# Fitting a minibinder to a cupin

How does a small protein grip a surface where greasy side chains lie among charges and exposed backbone? It has to cover the hydrophobic patches while giving buried polar groups something to replace the water they lose. Here the target is a cupin, presenting helices, strands and loops to a 67-residue minibinder.

Target sequence: MNALTKQFRESIQKVEAGMKEMIAKGEIEDTLPDCTVKHYFTPIDEKYGCCTYAREMTIPKGTLIIGKIHRHEHLNIISKGKVSVSTEFGTKYLEAPCTFISEVGLKRAVIAVEDTIWTTIHLTKGNCEADLADIEEEVIAPSYEALTNNLIEGELL

Starting binder: QTRVEKFREILSKNPVIRDILNLITDNPEDIESFDDDEMERLMDDHPEIFELFLKGKIHYQDGAWIQ

Computed backbone of the complex, before any changes:
Amino acid sequence: MNALTKQFRESIQKVEAGMKEMIAKGEIEDTLPDCTVKHYFTPIDEKYGCCTYAREMTIPKGTLIIGKIHRHEHLNIISKGKVSVSTEFGTKYLEAPCTFISEVGLKRAVIAVEDTIWTTIHLTKGNCEADLADIEEEVIAPSYEALTNNLIEGELL
Amino acid sequence: QTRVEKFREILSKNPVIRDILNLITDNPEDIESFDDDEMERLMDDHPEIFELFLKGKIHYQDGAWIQ
């Protein structure tokens, strides 16, 4: 891993921790519940043992999100609005309409510069809202270190 | 007060905002070291983001996956 990648990963984690600390101290406002999430599930496909899960997030203008690390490539659709997205590969502006695939293991700093609707689409073994904790474990890595073990052991979804 | 002066005042009071801006502007150097011309160019390159910061309209949302 090169020095610029290591520097970005350290910096984004520091920012995430700092923002959570400031919210806990009441020094900045937490905008909950201004962001909303809708969940959509297909039935489980019996042959493959998974469903298609769409997570649709509505993000008001001015919201800053430090995203979670994803274990797998997944589809993304921005159907409304515009965001600034910063990753270890630099900063891009994404404006609706756009559809793209996220790379494995990226942690993103996102600012909604307009009211935005951003949907991620995953293959998951769980297929209802009661399964969301298990689904999070399937699709989210708790750390960069967790990725190397899961990628080697990966299951077909 | 100029927009650069306003912005330096914001940065002086909140080091986390400094760190956020370094991330989102692809700036490997500390933006506090920028002279006024460099700051103006940075703001011009990201007008929508700096407008939100200068007006105090940035709000943090925890990236929690489950709501």
């Amino acid at each position: 891993m090169n020095a610029l990648t290591k520097q970005f990963r350290e910096s984004i984690q520091k920012v995430e921790a700092g923002m959570k600390e400031m919210i806990a101290k009441g020094e900045i406002e937490d905008t909950l519940p201004d962001c909303t999430v809708k969940h959509y599930f297909t039935p489980i496909d019996e042959k493959y043992g998974c469903c298609t899960y769409a997570r649709e997030m509505t993000i008001p203008k001015g919201t800053l999100i430090i995203g979670k690390i994803h274990r797998h490539e997944h589809l993304n659709i921005i159907s409304k609005g515009k965001v600034s997205v910063s990753t270890e590969f630099g900063t891009k502006y994404l404006e609706a309409p756009c559809t793209f695939i996220s790379e494995v293991g990226l942690k993103r700093a996102v600012i909604a510069v307009e009211d935005t609707i951003w949907t991620t689409i995953h293959l998951t073994k769980g297929n209802c809202e009661a399964d969301l904790a298990d689904i999070e474990e399937e699709v989210i890595a708790p750390s960069y270190e967790a990725l190397t073990n899961n990628l080697i052991e990966g299951e077909l979804l | 007060q100029t927009r650069v002066e306003k912005f330096r005042e914001i940065l002086s009071k909140n080091p986390v905002i400094r760190d956020i801006l370094n991330l989102i502007t692809d700036n490997p150097e500390d933006i506090e070291s920028f002279d006024d011309d460099e700051m103006e160019r940075l703001m011009d390159d990201h007008p929508e983001i700096f407008e939100l910061f200068l007006k105090g309209k940035i709000h943090y949302q925890d990236g929690a996956w489950i709501q």

All structures and binding effects here are a prediction model's plausible guesses, not measurements. Each mutant is compared with the parent, the best design so far, and only an improvement is carried forward. Residues belong to the binder unless marked as the target's.

## D26Q+H59R+Q67L

Problem: Would D26Q+H59R+Q67L bind any differently from the parent?

Solution: No, predicted binding is essentially unchanged. In the C-terminal tail, L67 trades target V37 for target I65, V110 and W118, while R59 adds a hydrogen bond to target K61's backbone. Loop residue 26 gives up hydrogen bonding to target T91 for the backbone of target T87. Gains and losses may cancel.

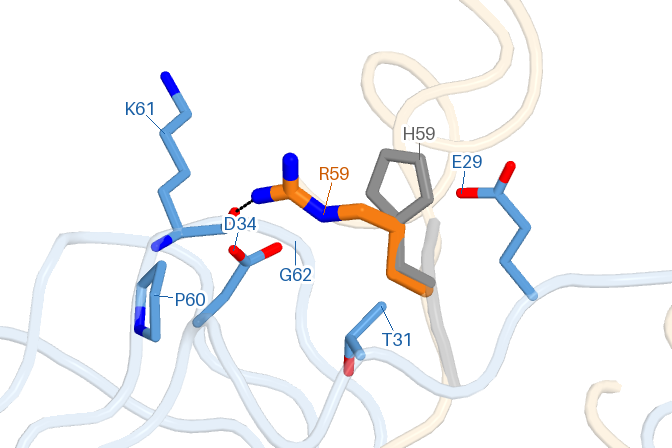
H59R near target T31, K61 and G62, with the old side chain gray, the new one orange and target residues blue. In every panel, a dashed line is a polar contact in that particular model; a bond that most other predictions lack is treated as absent in the text.

## V16L+F53M+I66T

Problem: Is V16L+F53M+I66T affinity-enhancing, affinity-reducing or neutral?

Solution: Neutral, by prediction. On helix 2, L16 covers target G18, M19 and M22 just as valine does. Position 53 is peripheral before and after, and T66 keeps target L132 while losing target E136.

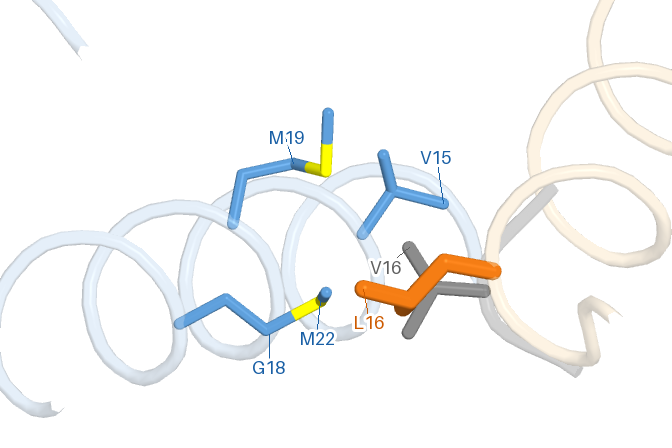
V16L beside target G18, M19 and M22.

## V16H+D19Y+A64E

Problem: Briefly, what does V16H+D19Y+A64E do to binding?

Solution: It has essentially no computed effect. Y19 forfeits the salt bridge to target K14, while E64 in the tail forms one with target R55, possibly an even trade. H16 stays against target M19 and M22.

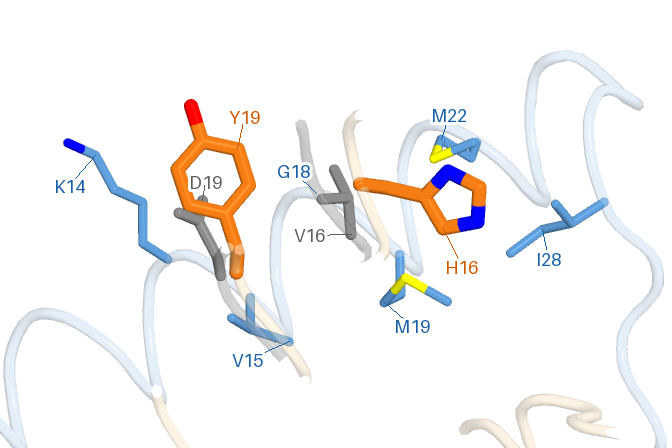
V16H and D19Y near target K14, V15, M19 and M22.

## E48F+I49V

Problem: Would E48F+I49V change how tightly the binder holds?

Solution: Yes, it is predicted to bind more weakly. On helix 4, F48 still meets target V113 but cannot keep glutamate's salt bridge to target K82. The shorter V49 only grazes target Y93 and I111, where isoleucine rests firmly. Either loss could matter.

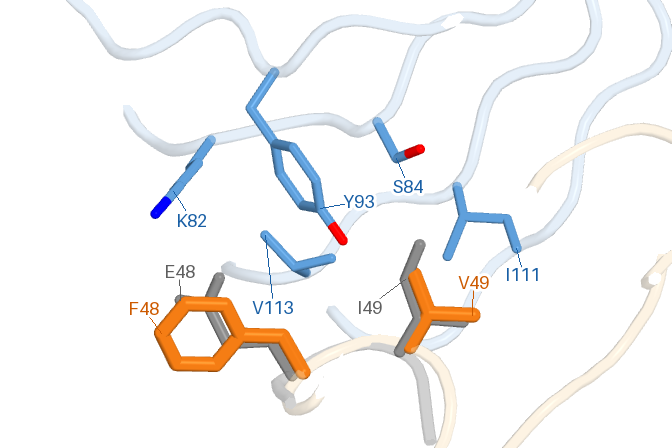
E48F and I49V facing target K82, Y93, I111 and V113.

## I24V+Y60F+D62G

Problem: How should I24V+Y60F+D62G be classified for affinity?

Solution: Affinity-enhancing in the model, so it becomes the parent. F60 keeps target M19 and L64 and adds target I28, a greasy setting that plausibly suits a ring without a hydroxyl. V24 preserves isoleucine's contacts with target T91 and I111.

G62 removes a scarcely engaged carboxylate and may let the tail bend more freely. Further along, A64 gains a backbone hydrogen bond with target K68. The mutations arrive together, so none can claim the credit alone.

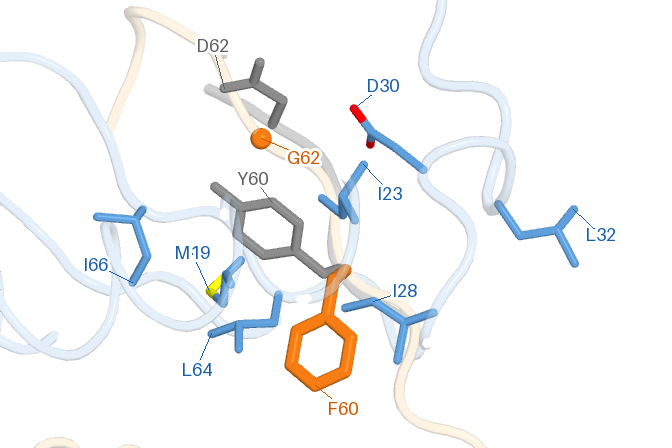
Y60F and D62G among target M19, I28, D30 and L64.

## Q61S+I66G

Problem: In short, how does Q61S+I66G affect binding?

Solution: It improves predicted binding, and both mutations are kept. S61 retains the backbone pairing with target L64, adds another hydrogen bond to that backbone, and leans on target L32 instead of target I65. G66 surrenders isoleucine's contacts with target R55, M57 and W118, yet F60 gains backbone hydrogen bonding to target T31. Smaller side chains may help the tail's main chain settle.

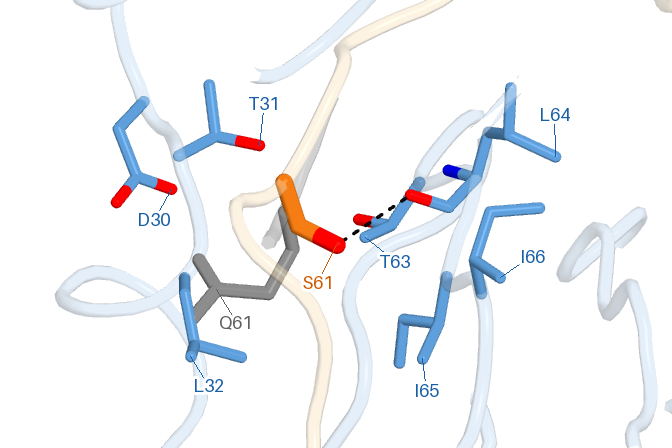
Q61S near target T31, L32, L64 and I65.

## I49V+S61A+Q67L

Problem: Would I49V+S61A+Q67L bind differently from this parent?

Solution: Yes, more strongly by prediction, making it the new parent. Like glutamine, L67 touches target M57 and W118, but it also reaches target I65 and V110 and pairs its backbone with target K68. A61 keeps its backbone pairing, and V49 still meets target Y93 and I111.

Filling a hydrophobic pocket with leucine is an attractive explanation. However, Q67L has already appeared in a neutral mutant and I49V in a weaker one, so context probably matters.

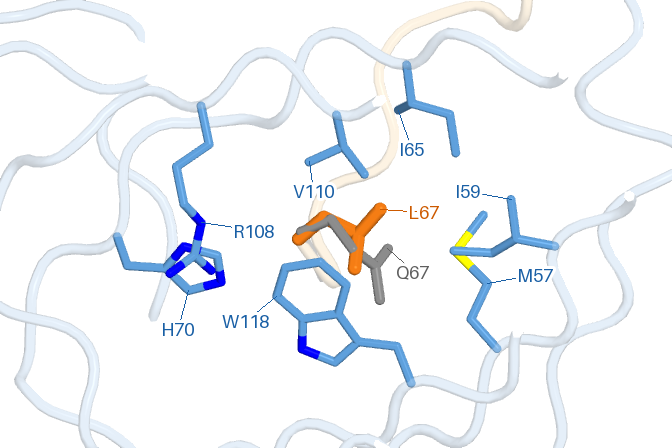
Q67L among target M57, I65, V110 and W118.

## D19Q+I20A+T25A

Problem: Does D19Q+I20A+T25A count as enhancing, reducing or neutral?

Solution: Affinity-reducing, as modelled. Q19 loses the salt bridge to target K14, and A20 hardly reaches target V15 and L64, which isoleucine covers. Position 25 has no lasting contact either way. Since an earlier neutral mutant also loses that bridge, the missing hydrophobic bulk is the likelier cause.

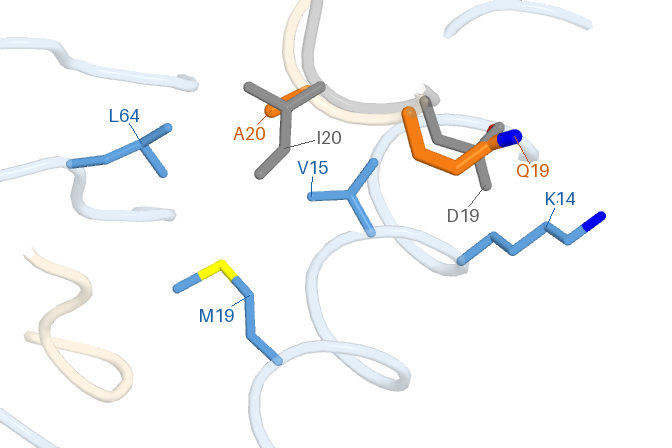
I20A and D19Q opposite target K14, V15, M19 and L64.

## D19Y+K57E+A64G

Problem: What is the short verdict on D19Y+K57E+A64G?

Solution: No real change in expected binding. Y19 lies against target K14 in place of the salt bridge, and loop position 57 stays at the fringe despite its reversed charge. G64 lets go of target M57. These contacts appear negotiable.

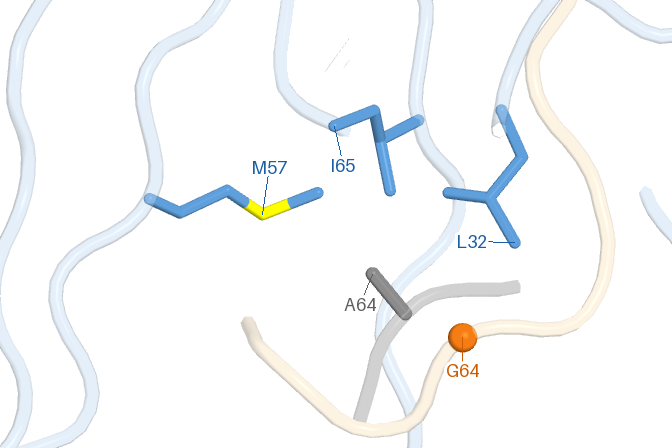
A64G near target L32, M57 and I65.

## L23V+I58L+W65G

Problem: Would L23V+I58L+W65G alter the parent's grip?

Solution: Yes, the predicted grip is weaker. W65 spreads across target Y53, R55, K68, I135, E136, V139 and I140, whereas glycine offers only a backbone hydrogen bond to target R55. V23 loses target I12. L58 gains a firmer contact with target I111, apparently too little to compensate.

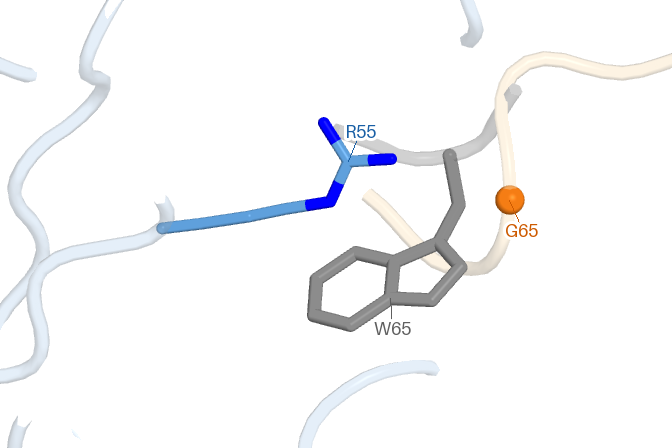
W65G beside target R55, with the old binder laid onto the new pose.

## V24K+K57P+F60M

Problem: Which affinity class fits V24K+K57P+F60M?

Solution: Strongly affinity-reducing, by prediction. K24 hydrogen-bonds to target S84 and S86, but loses the backbone bond to target T91 and brings a charge beside hydrophobic target I111. M60 lacks the ring's contact with target L64, and D19's salt bridge also disappears. P57 remains marginal. A partly buried charge and poorer packing could both contribute.

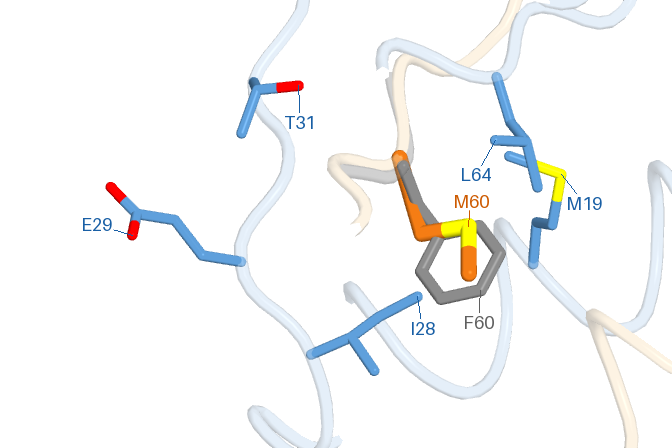
F60M near target M19, I28, T31 and L64.

## F60L+W65K+L67Q

Problem: Briefly, F60L+W65K+L67Q and binding?

Solution: Modelled binding is impaired. L60 keeps phenylalanine's partners, but K65 leaves tryptophan's broad patch for target L32. Q67 withdraws from the hydrophobic pocket to touch target R55. Making both tail positions polar probably loosens that end.

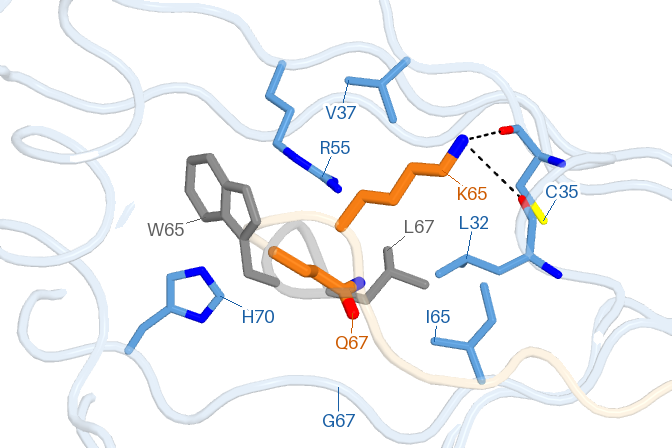
W65K and L67Q near target L32, R55 and I65, with the old binder laid onto the new pose.

## H59R+W65A+G66S

Problem: Would H59R+W65A+G66S hold the target any differently?

Solution: No, computed binding is about the same. R59 preserves the backbone pairing with target G62 and L64. A65 sheds tryptophan's packing but pairs its backbone with target K68, and S66 meets target R55. The contacts do not fully explain this tolerance, but tryptophan appears dispensable in this combination.

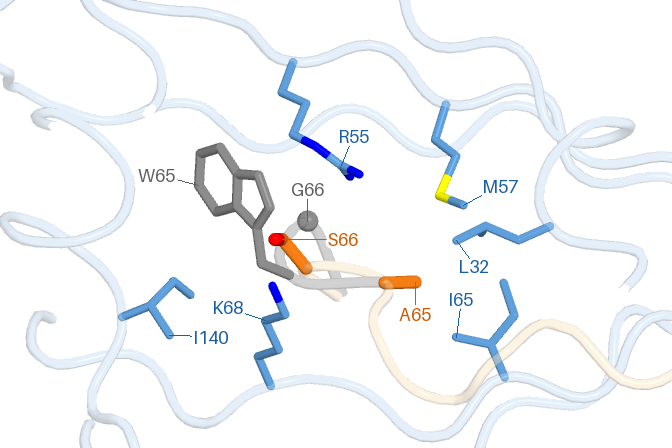
W65A and G66S near target R55, M57 and K68, with the old binder laid onto the new pose.

## L52I+G63E

Problem: Is L52I+G63E enhancing, reducing or neutral for affinity?

Solution: Reducing, in the prediction. On helix 4, I52 loses target K61, and nearby V49 loses target I111. Unlike the barely engaged glycine, E63 forms salt bridges with target K20 and K107, but it also approaches target E16. Repulsion, lost flexibility or looser helix packing may outweigh the bridges.

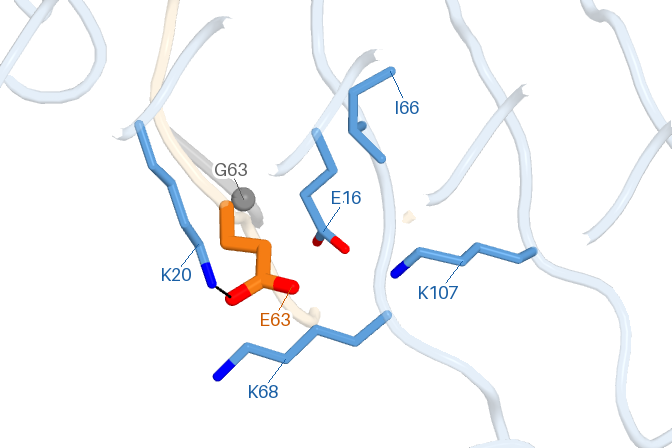
G63E among target E16, K20, K68 and K107.

## I20E+L23K+L67V

Problem: In brief, what happens to binding with I20E+L23K+L67V?

Solution: It is predicted to fall sharply. E20 still faces target V15 and L64, and K23 still faces target F8, I12 and S11. Those largely nonpolar neighbors probably cannot repay the cost of stripping water from a charge. The shorter V67 also loses target M57.

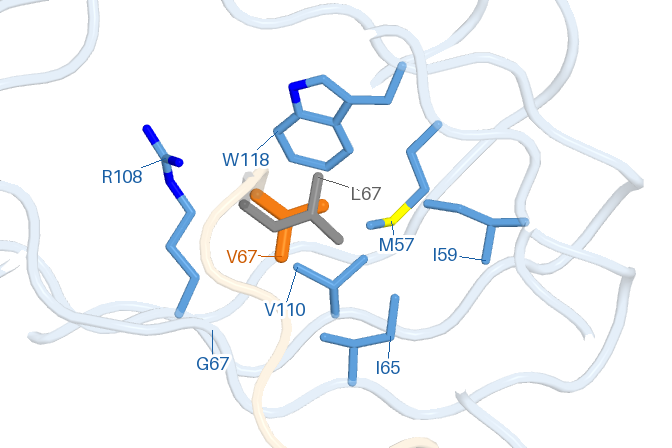
L67V among target M57, I65, V110 and W118.

## I58L+F60L+W65L

Problem: Would I58L+F60L+W65L differ from the parent in binding?

Solution: Yes, it is expected to bind more weakly. L58 and L60 keep much the same neighbors. L65 leaves tryptophan's patch for target L32, while A64 loses target M57 and G66 loses its hydrogen bond to target T120. A rearranged tail, or losing the ring at 60, may be responsible.

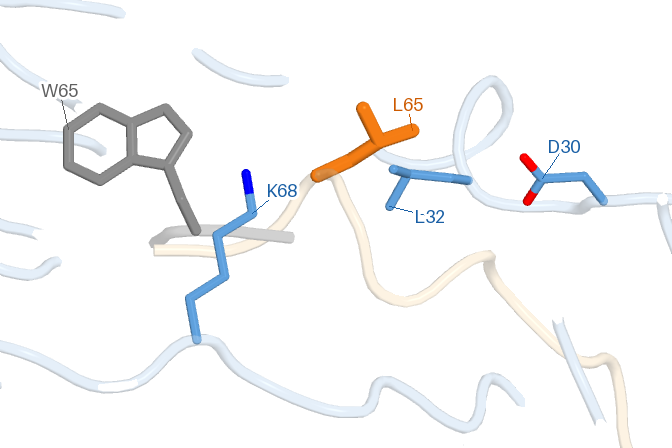
W65L near target D30, L32 and K68, with the old binder laid onto the new pose.

## L23F+L52M+A61L

Problem: How does L23F+L52M+A61L classify for affinity?

Solution: Strongly affinity-reducing, as computed. F23 adds target V15, M52 trades target K61 for target I111, and L61 extends beyond target L32 to target C35, T63 and I65. Meanwhile G62 loses its backbone hydrogen bond to target D30. The added contacts do not explain the drop, though crowding might.

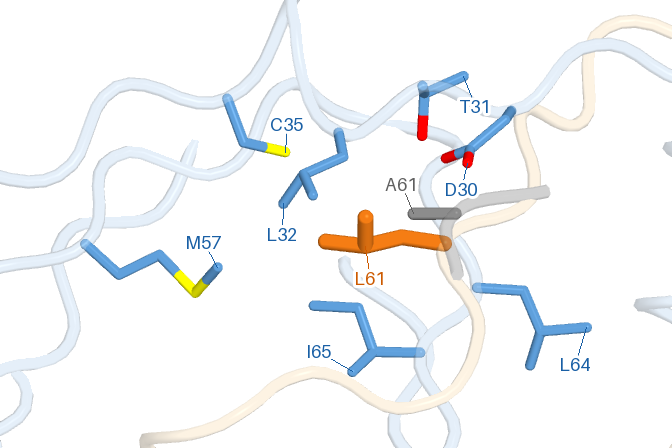
A61L near target D30, L32, C35 and I65.

## What this target wants

The best design is the I49V+S61A+Q67L mutant. Relative to the start it carries I24V+I49V+Y60F+Q61A+D62G+I66G+Q67L, and its predicted binding is far better, with a confidently modelled interface.

Final binder: QTRVEKFREILSKNPVIRDILNLVTDNPEDIESFDDDEMERLMDDHPEVFELFLKGKIHFAGGAWGL

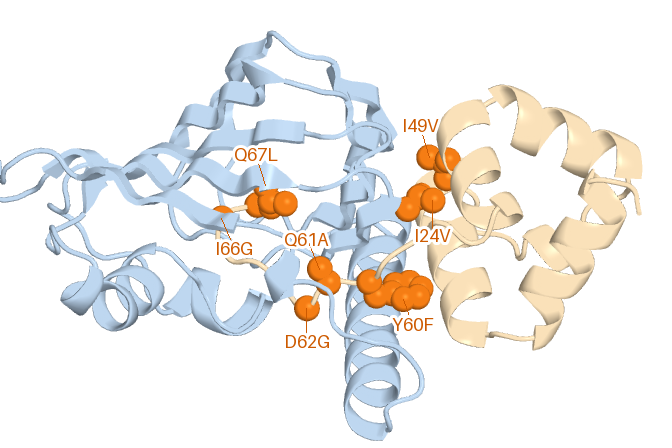
The final complex, with the target pale blue, the binder pale orange and side chains that differ from the start as orange spheres.

On the helices, the predictions favor medium-sized hydrophobic side chains: I20 and L23 against the target's N-terminal helix, and V24, V49 and L52 around target Y93, I111 and V113. At the rim, E48's salt bridge to target K82 looks worth keeping, while D19's appears replaceable.

In the tail, they favor backbone hydrogen bonds from positions 59 to 61, phenylalanine at 60, small residues at 61, 62, 63 and 66, and leucine at 67 beside target W118. W65 covers a broad patch, although alanine is tolerated alongside H59R+G66S.

They disfavor charges at 20, 23 and 24, trimming I20, and extra bulk at 23 and 61. Because every mutant combines mutations, each of these preferences remains an inference.